# Reading a minibinder's interface with an ASCH domain protein

## The starting design

The starting design is an 85-residue minibinder that lays a short strand alongside a strand of its target, a bacterial ASCH domain-containing protein, and rests two helices on the nearby surface. All structures and outcomes described here are computed predictions, not experimental measurements.

Target sequence: MTAAASFWQASGLTGEYTVERFGDSAPLADALLELVLSGHKRATASLVRQFGASPLPRIGVHWIVCDGAGQPRVVLRTVSLRLGPFLSVTADFAHAEGENDRTRDGWLAAHRAYFTRVCGGAFDEETEEVLFERFEVAYRPEQA

Starting binder sequence: DDDDDDDAGLTPAERRRRRRLRRAANLTEISEGMDDEDAELQAALYVLRIAIRRLEFRAAAGDSSVYEVIDALEDELDELQRRAR

The predicted pose of the binder on its target:
Amino acid sequence: MTAAASFWQASGLTGEYTVERFGDSAPLADALLELVLSGHKRATASLVRQFGASPLPRIGVHWIVCDGAGQPRVVLRTVSLRLGPFLSVTADFAHAEGENDRTRDGWLAAHRAYFTRVCGGAFDEETEEVLFERFEVAYRPEQA
Amino acid sequence: DDDDDDDAGLTPAERRRRRRLRRAANLTEISEGMDDEDAELQAALYVLRIAIRRLEFRAAAGDSSVYEVIDALEDELDELQRRAR
């Protein structure tokens, strides 16, 4: 049984789940996960292109988030989805995402850099559609 | 045969970019607690917009055969958005 499957079983939850990691590096994955665990992060943004042929997020689906070492740490549940242009991010969303200085301007600067990096330089902020996702914590094991 | 006389001299690529920008400016949002009819319409918009974007990436990767499908889906999207207003 995989670590993710064992974690899912321990959660007592049922239904569909995916296994995810925040960011594009182990240090970033650890940093962003810590924001979730501390209660500061309850939103995330993705480019539509990042899904490829993968299933789209839907309201109520669960996702296991792993740390930078690949260990499952939390189960999240999607509660809101908004599809819109990159520049349509709101100050409220940037605050809920909990990254950087939690401002809209800070969000734009950081995500412009991040999305440009993950797209290999092909990111066009005027035309890219962003999926703005809000979530709640569905399961987190007690830590010693 | 170019079919761009409707768009003030725009090339097909420029016309598609303009449609993409206009589509992106319309927001689609789904959340728990929405009225069922509103949620169903927003979900249909969500799925359709994602499908169009995925085909656009295939076109950008060199598959020009998908442009006719994109155009048809954009027309359906425009119709659905009129119903949502």

Binder residues T28, I30 and E32 form backbone hydrogen bonds with target L83, L81 and V79, respectively. The binder's second helix meets an acidic target loop, pairing R17 with target D124 and E126, and R23 with target E129. On the third helix, binder Y46 and I50 cover a hydrophobic patch that includes target V48, L56, L83 and L131, while binder R49 and R53 form salt bridges with target E129 and E128.

Each round makes a substitution in the best design so far, and only an improvement is carried forward.

## The paired strand and the third helix

Round 1 changes E to F at position 32, just past the binder's strand. The glutamate lies against target I59 and V79 and forms a salt bridge with target R77. Predicted binding by the variant trails that of the starting design. Phenylalanine preserves the packing and the backbone hydrogen bond, and also reaches target G60, but it cannot form the salt bridge. The added nonpolar contact apparently does not repay that loss.

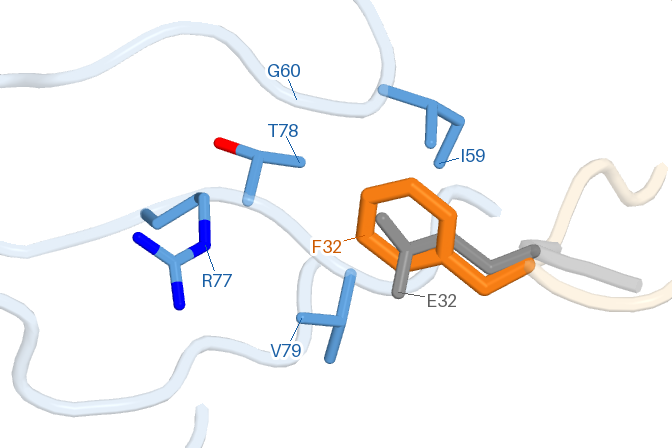
E to F at position 32, with the old side chain gray, the new one orange, and target I59, G60, R77 and V79 blue. Only one of the repeated predictions is pictured each time, with dashes for its possible hydrogen bonds; the description keeps to bonds found in a majority of the models.

Round 2 changes T to Y at position 28, where the binder's strand bonds through its backbone to target L83. The calculations indicate that tyrosine strongly disfavors complex formation. No reliable bound arrangement emerges, so its contacts cannot be read. Small, beta-branched threonine suits a strand, and a large ring may be hard to accommodate here.

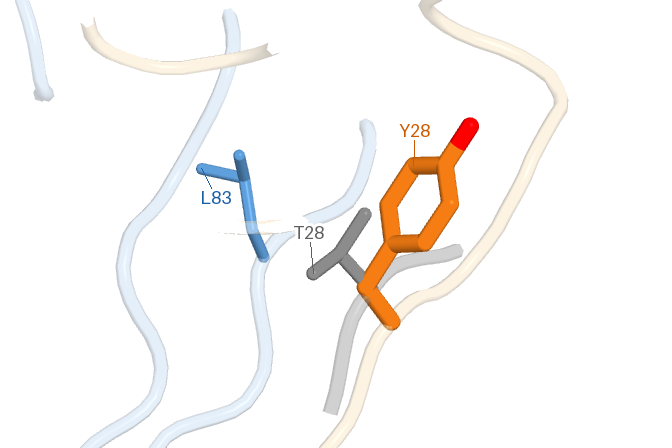
T to Y at position 28, beside target L83.

Round 3 changes V to D at position 47, a third-helix site with no consistent target contact. The predicted outcome is a gain, and D47 is carried forward. Aspartate forms a salt bridge with target R58. The likely benefit is that a position contributing little now complements a nearby positive charge.

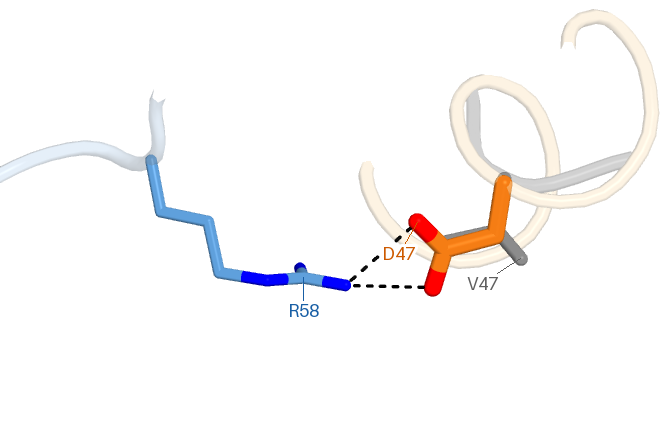
V to D at position 47, beside target R58.

## The helices against the target's loops

Round 4 changes L to F at position 21, where the second helix leans on target E126 and T127. As a result, predicted affinity decreases. Phenylalanine still touches T127 but loses E126, suggesting that its flat, rigid ring follows this loop less well than leucine does.

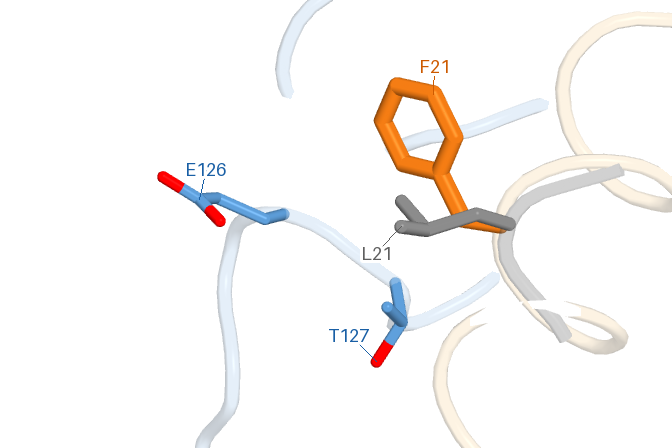
L to F at position 21, with target E126 and T127.

Round 5 changes F to R at position 57 on the third helix. In the best design so far, this ring rests against target V48 and R49. Introducing arginine is expected to lower binding sharply. It touches only target R49, and other contacts disappear: binder L21 with target E126, binder R23 with target E129, and binder I50 with target V48. Placing a positive charge against a target arginine plausibly shifts the binder enough to disturb both helices.

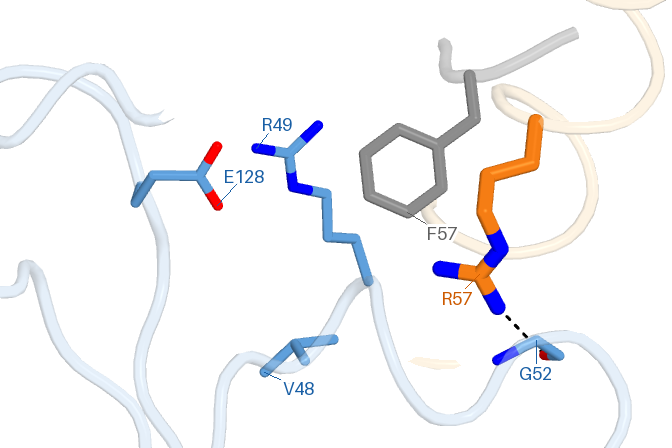
F to R at position 57, with target V48, R49, G52 and E128.

Round 6 changes R to M at position 54. This third-helix arginine touches target A53 and hydrogen-bonds to the backbone of target G52 and S54. Modelled binding falls short of the best design so far. Methionine settles against target V48 and R49 instead. Binder I50 gains contact with target L83, but binder Y46, R53 and F57 lose their respective contacts with target L131, E128 and V48. The loop's backbone probably needs a hydrogen-bond donor, which methionine's side chain lacks.

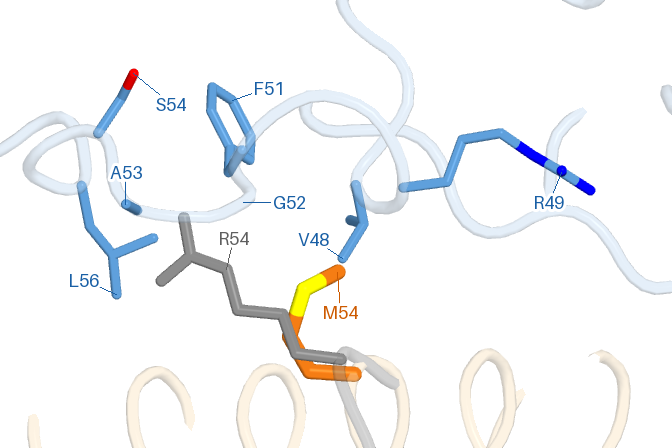
R to M at position 54, with target V48, R49, G52, A53 and S54.

Round 7 changes A to H at position 24, where the second helix only grazes target G84, P85, T127 and E129. The calculations indicate that histidine disfavors complex formation. It contacts T127 and hydrogen-bonds to its backbone, but binder R17 loses its salt bridges to target D124 and E126, and binder L21 also parts from E126. The larger side chain may prop the helix away from the acidic loop.

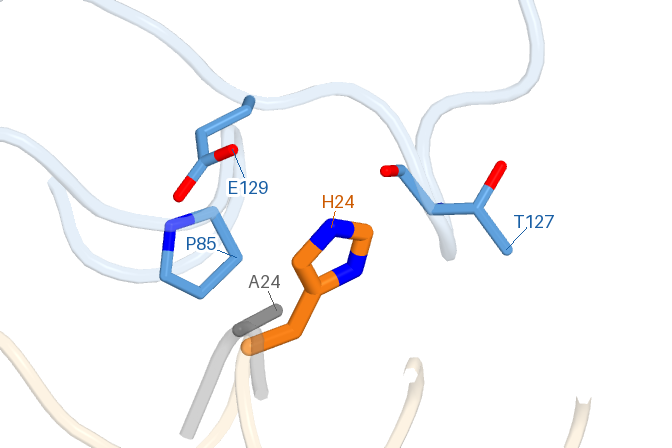
A to H at position 24, with target P85, T127 and E129.

## The strand's ends and the second helix

Round 8 changes E to I at position 32, replacing the glutamate that touches target I59 and V79 and pairs with target R77. Relative to the best design so far, the predicted outcome is a loss. Isoleucine retains the packing and backbone hydrogen bond, but the salt bridge is gone and binder S31 leaves target S80. As with phenylalanine, the missing charge is the likely cause.

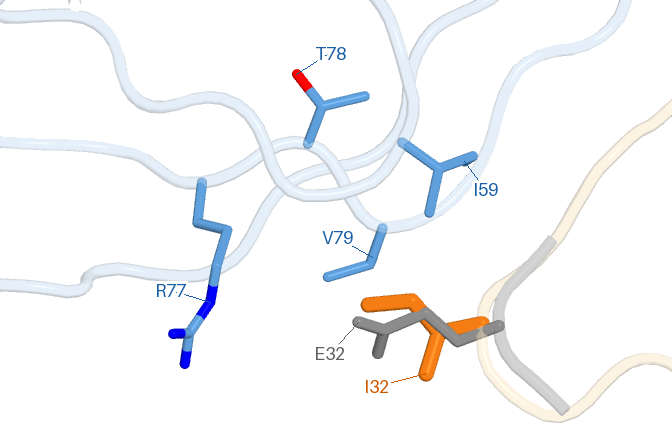
E to I at position 32, with target I59, R77, T78 and V79.

Round 9 changes E to W at position 32, against the same target residues. Predicted affinity decreases steeply. Tryptophan spreads across target I59, G60, R77 and V79 and keeps the backbone hydrogen bond, while binder S31 again loses target S80. Touching R77 seems a poor replacement for pairing with its charge, and the bulky ring may add strain.

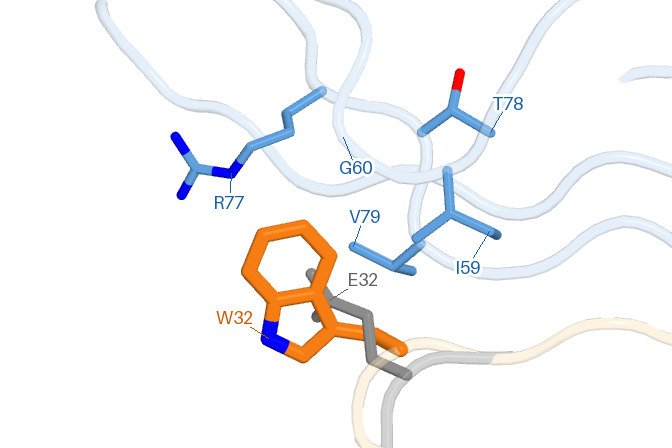
E to W at position 32, with target I59, G60, R77 and V79.

Round 10 changes A to Y at position 24, the alanine that skims the target around P85 and T127. Introducing tyrosine is expected to lower binding greatly. It lies against target P85, T127 and E129 and bonds to the T127 backbone, yet binder R17 and L21 lose the same contacts as with histidine. Both rings appear to gain local contact at the expense of more valuable interactions along the helix.

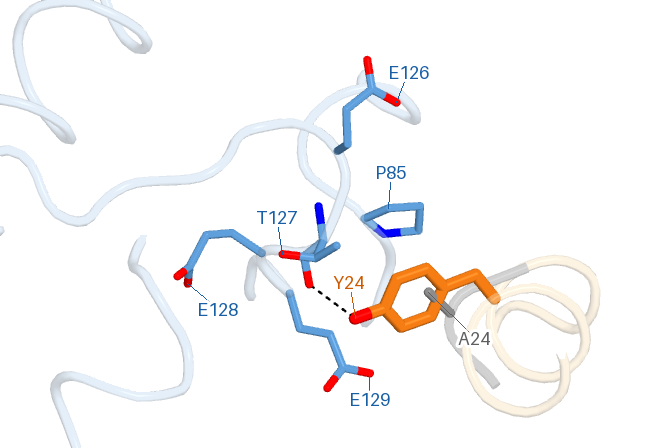
A to Y at position 24, with target P85 and E126 through E129.

Round 11 changes T to F at position 28, the backbone partner of target L83. Predicted binding falls far behind that of the best design so far. Phenylalanine keeps the hydrogen bond and adds packing against L83, so the contacts do not explain the loss. Together with tyrosine, it suggests that this position tolerates aromatic rings poorly.

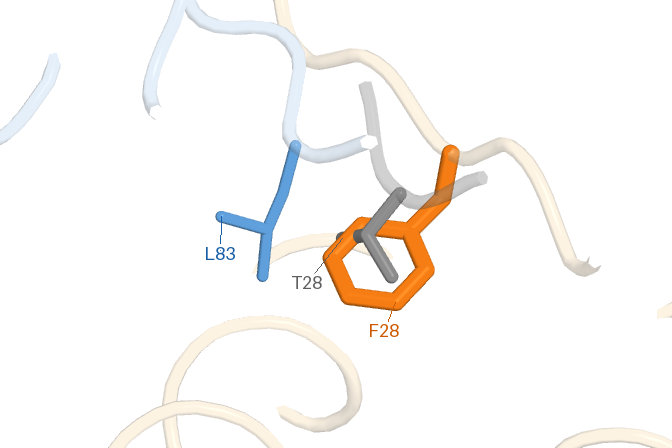
T to F at position 28, beside target L83.

## Along the third helix and back to the strand

Round 12 changes R to K at position 54, where arginine engages target G52, A53 and S54. The calculations indicate that lysine disfavors complex formation. It keeps only the hydrogen bond to the G52 backbone. Positive charge alone therefore seems insufficient: arginine's broad guanidinium group can span backbone oxygens in a way that neither lysine nor methionine reproduces here.

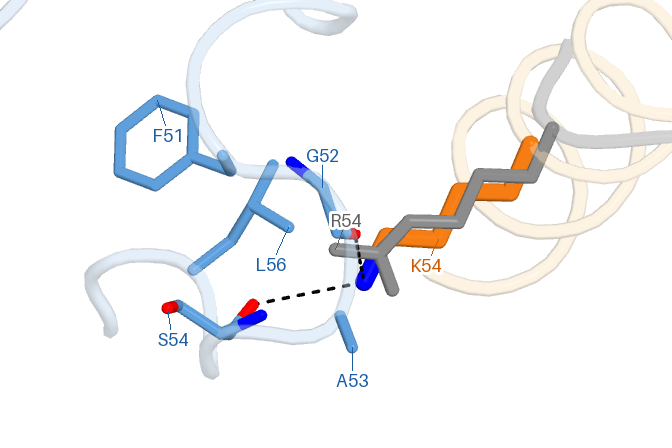
R to K at position 54, with target G52, A53 and S54.

Round 13 changes D to E at position 47, lengthening the side chain that pairs with target R58. The computed outcome is a loss. Glutamate makes no consistent target contact, although binder A24 and I50 gain contacts with target E129 and L83, respectively. Since the charge is unchanged, the salt bridge probably depends on where the shorter aspartate holds its carboxylate.

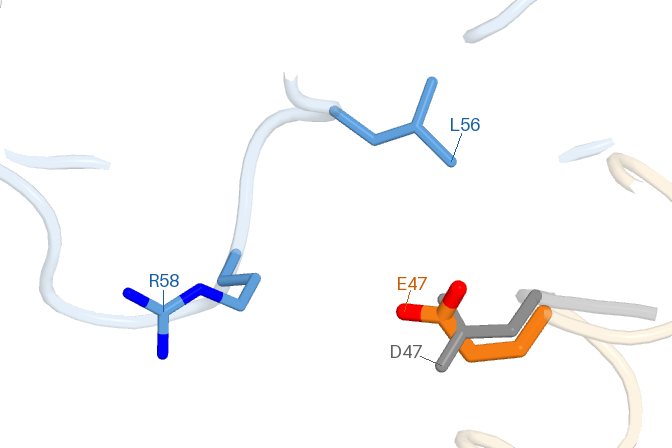
D to E at position 47, with target L56 and R58.

Round 14 changes Y to E at position 46. The tyrosine rests on target L131 and hydrogen-bonds to the backbone of target P57. Predicted affinity drops sharply, and the variant cannot be placed on the target with confidence. Glutamate lacks both the ring and the hydroxyl donor, and would likely bury a charge among the target's leucines.

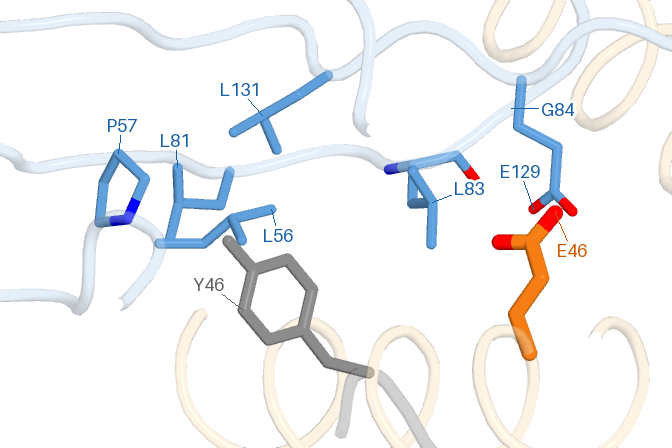
Y to E at position 46, overlaid on the earlier design's pose, with target L56, P57, L81, L83 and L131.

Round 15 changes F to L at position 57, replacing the ring against target V48 and R49. Introducing leucine is predicted to raise binding, and L57 joins D47 in the best design so far. Leucine touches only target R49, so no added contact at this site explains the gain. Arginine also loses V48 but fares very differently, which suggests that a compact, uncharged side chain sits more comfortably here.

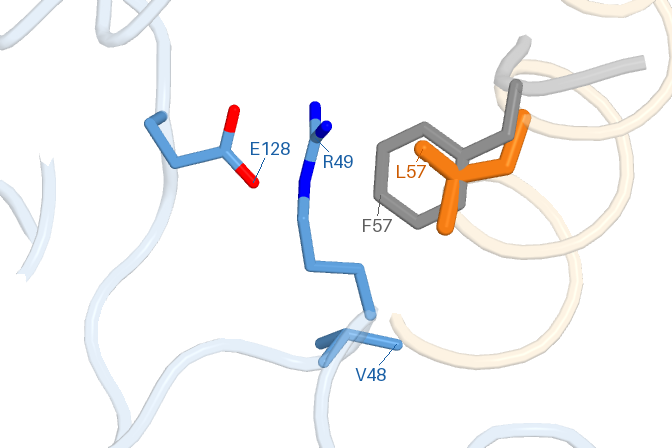
F to L at position 57, with target V48, R49 and E128.

Round 16 changes R to H at position 53. The arginine touches target V48 and pairs with target E128, but also lies near the like charge of target R49. Predicted binding resembles that of the best design so far, so arginine stays. Histidine lies against target V48, E128 and E129. Elsewhere, binder A24 trades target T127 for P85, binder I50 gains target L83, and binder L27 loses target R82. New packing and relief of repulsion may offset the lost salt bridge.

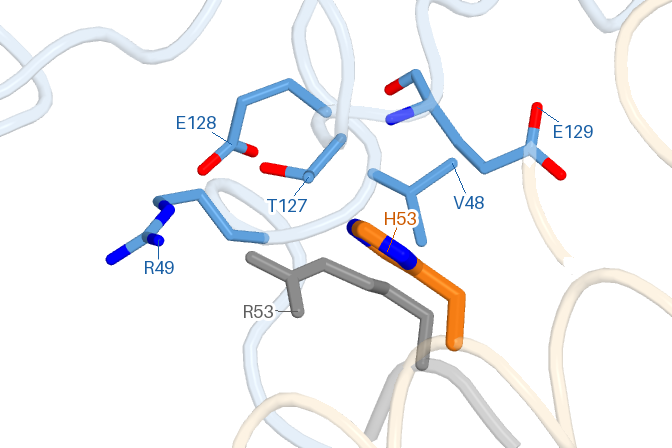
R to H at position 53, with target V48, R49, E128 and E129.

Round 17 changes A to R at position 39, early in the third helix, where alanine has no lasting contact with the target. The calculations indicate that the substitution is roughly neutral toward complex formation, and it is not kept. Arginine finds no partner either, presumably because the position lies outside the interface.

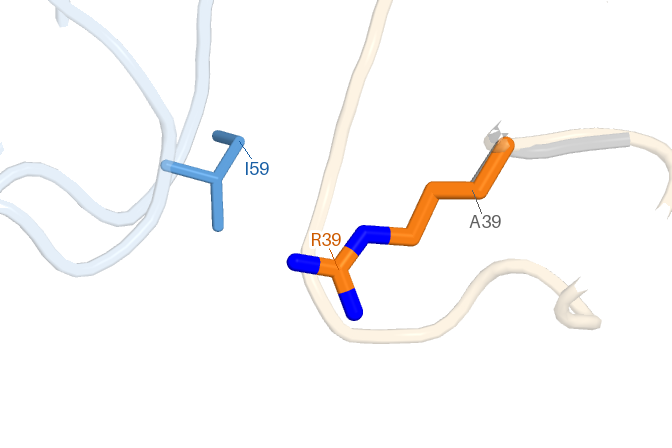
A to R at position 39, with target I59.

Round 18 changes S to P at position 31, a strand residue resting against target S80. The predicted outcome is a large loss, with no dependable bound structure. Proline restricts the backbone and lacks an amide hydrogen, so it probably distorts the strand between binder I30 and E32, both of which bond to the target's backbone.

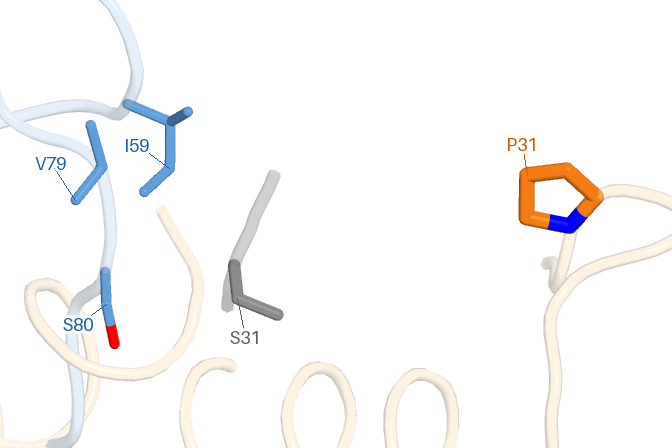
S to P at position 31, overlaid on the earlier design's pose, with target I59, V79 and S80.

## The whole interface

The best design overall carries V to D at position 47 and F to L at position 57. It is predicted to bind far better than the starting design, and its interface is modelled with confidence.

Final binder sequence: DDDDDDDAGLTPAERRRRRRLRRAANLTEISEGMDDEDAELQAALYDLRIAIRRLELRAAAGDSSVYEVIDALEDELDELQRRAR

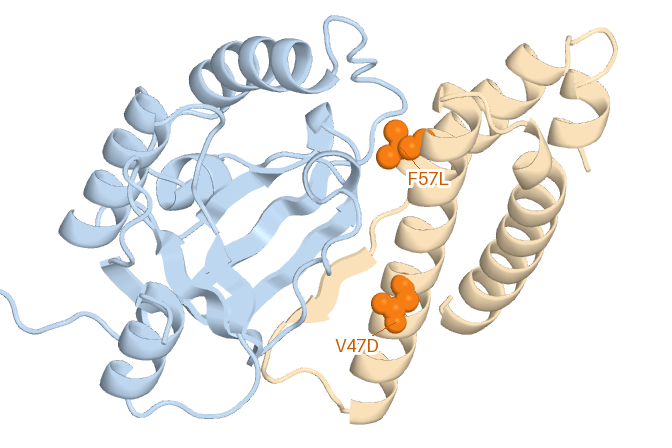
The final complex, with the target pale blue, the binder pale orange, and the side chains that differ from the start as orange spheres.

The predictions favor a binder whose residues 28 to 32 pair with the target's strand from V79 to L83. Threonine is preferred to aromatic residues at position 28, and proline is best avoided at 31. At 32, a glutamate that pairs with target R77 outperforms every hydrophobic replacement tried.

Against the target's acidic loop, the favored design presents arginines at binder positions 17 and 23, leucine at 21 and a small alanine at 24. Rings at 21 or 24 cost existing contacts, even when they make new ones.

On the third helix, the predictions favor tyrosine at 46 for packing and hydrogen bonding, aspartate at 47 for target R58, and arginine at 54 for the backbone of target G52 and S54. Binder positions 39 and 53 tolerate the substitutions tried. At 57, beside target R49, they favor a modest hydrophobic side chain such as leucine and warn against a positive charge.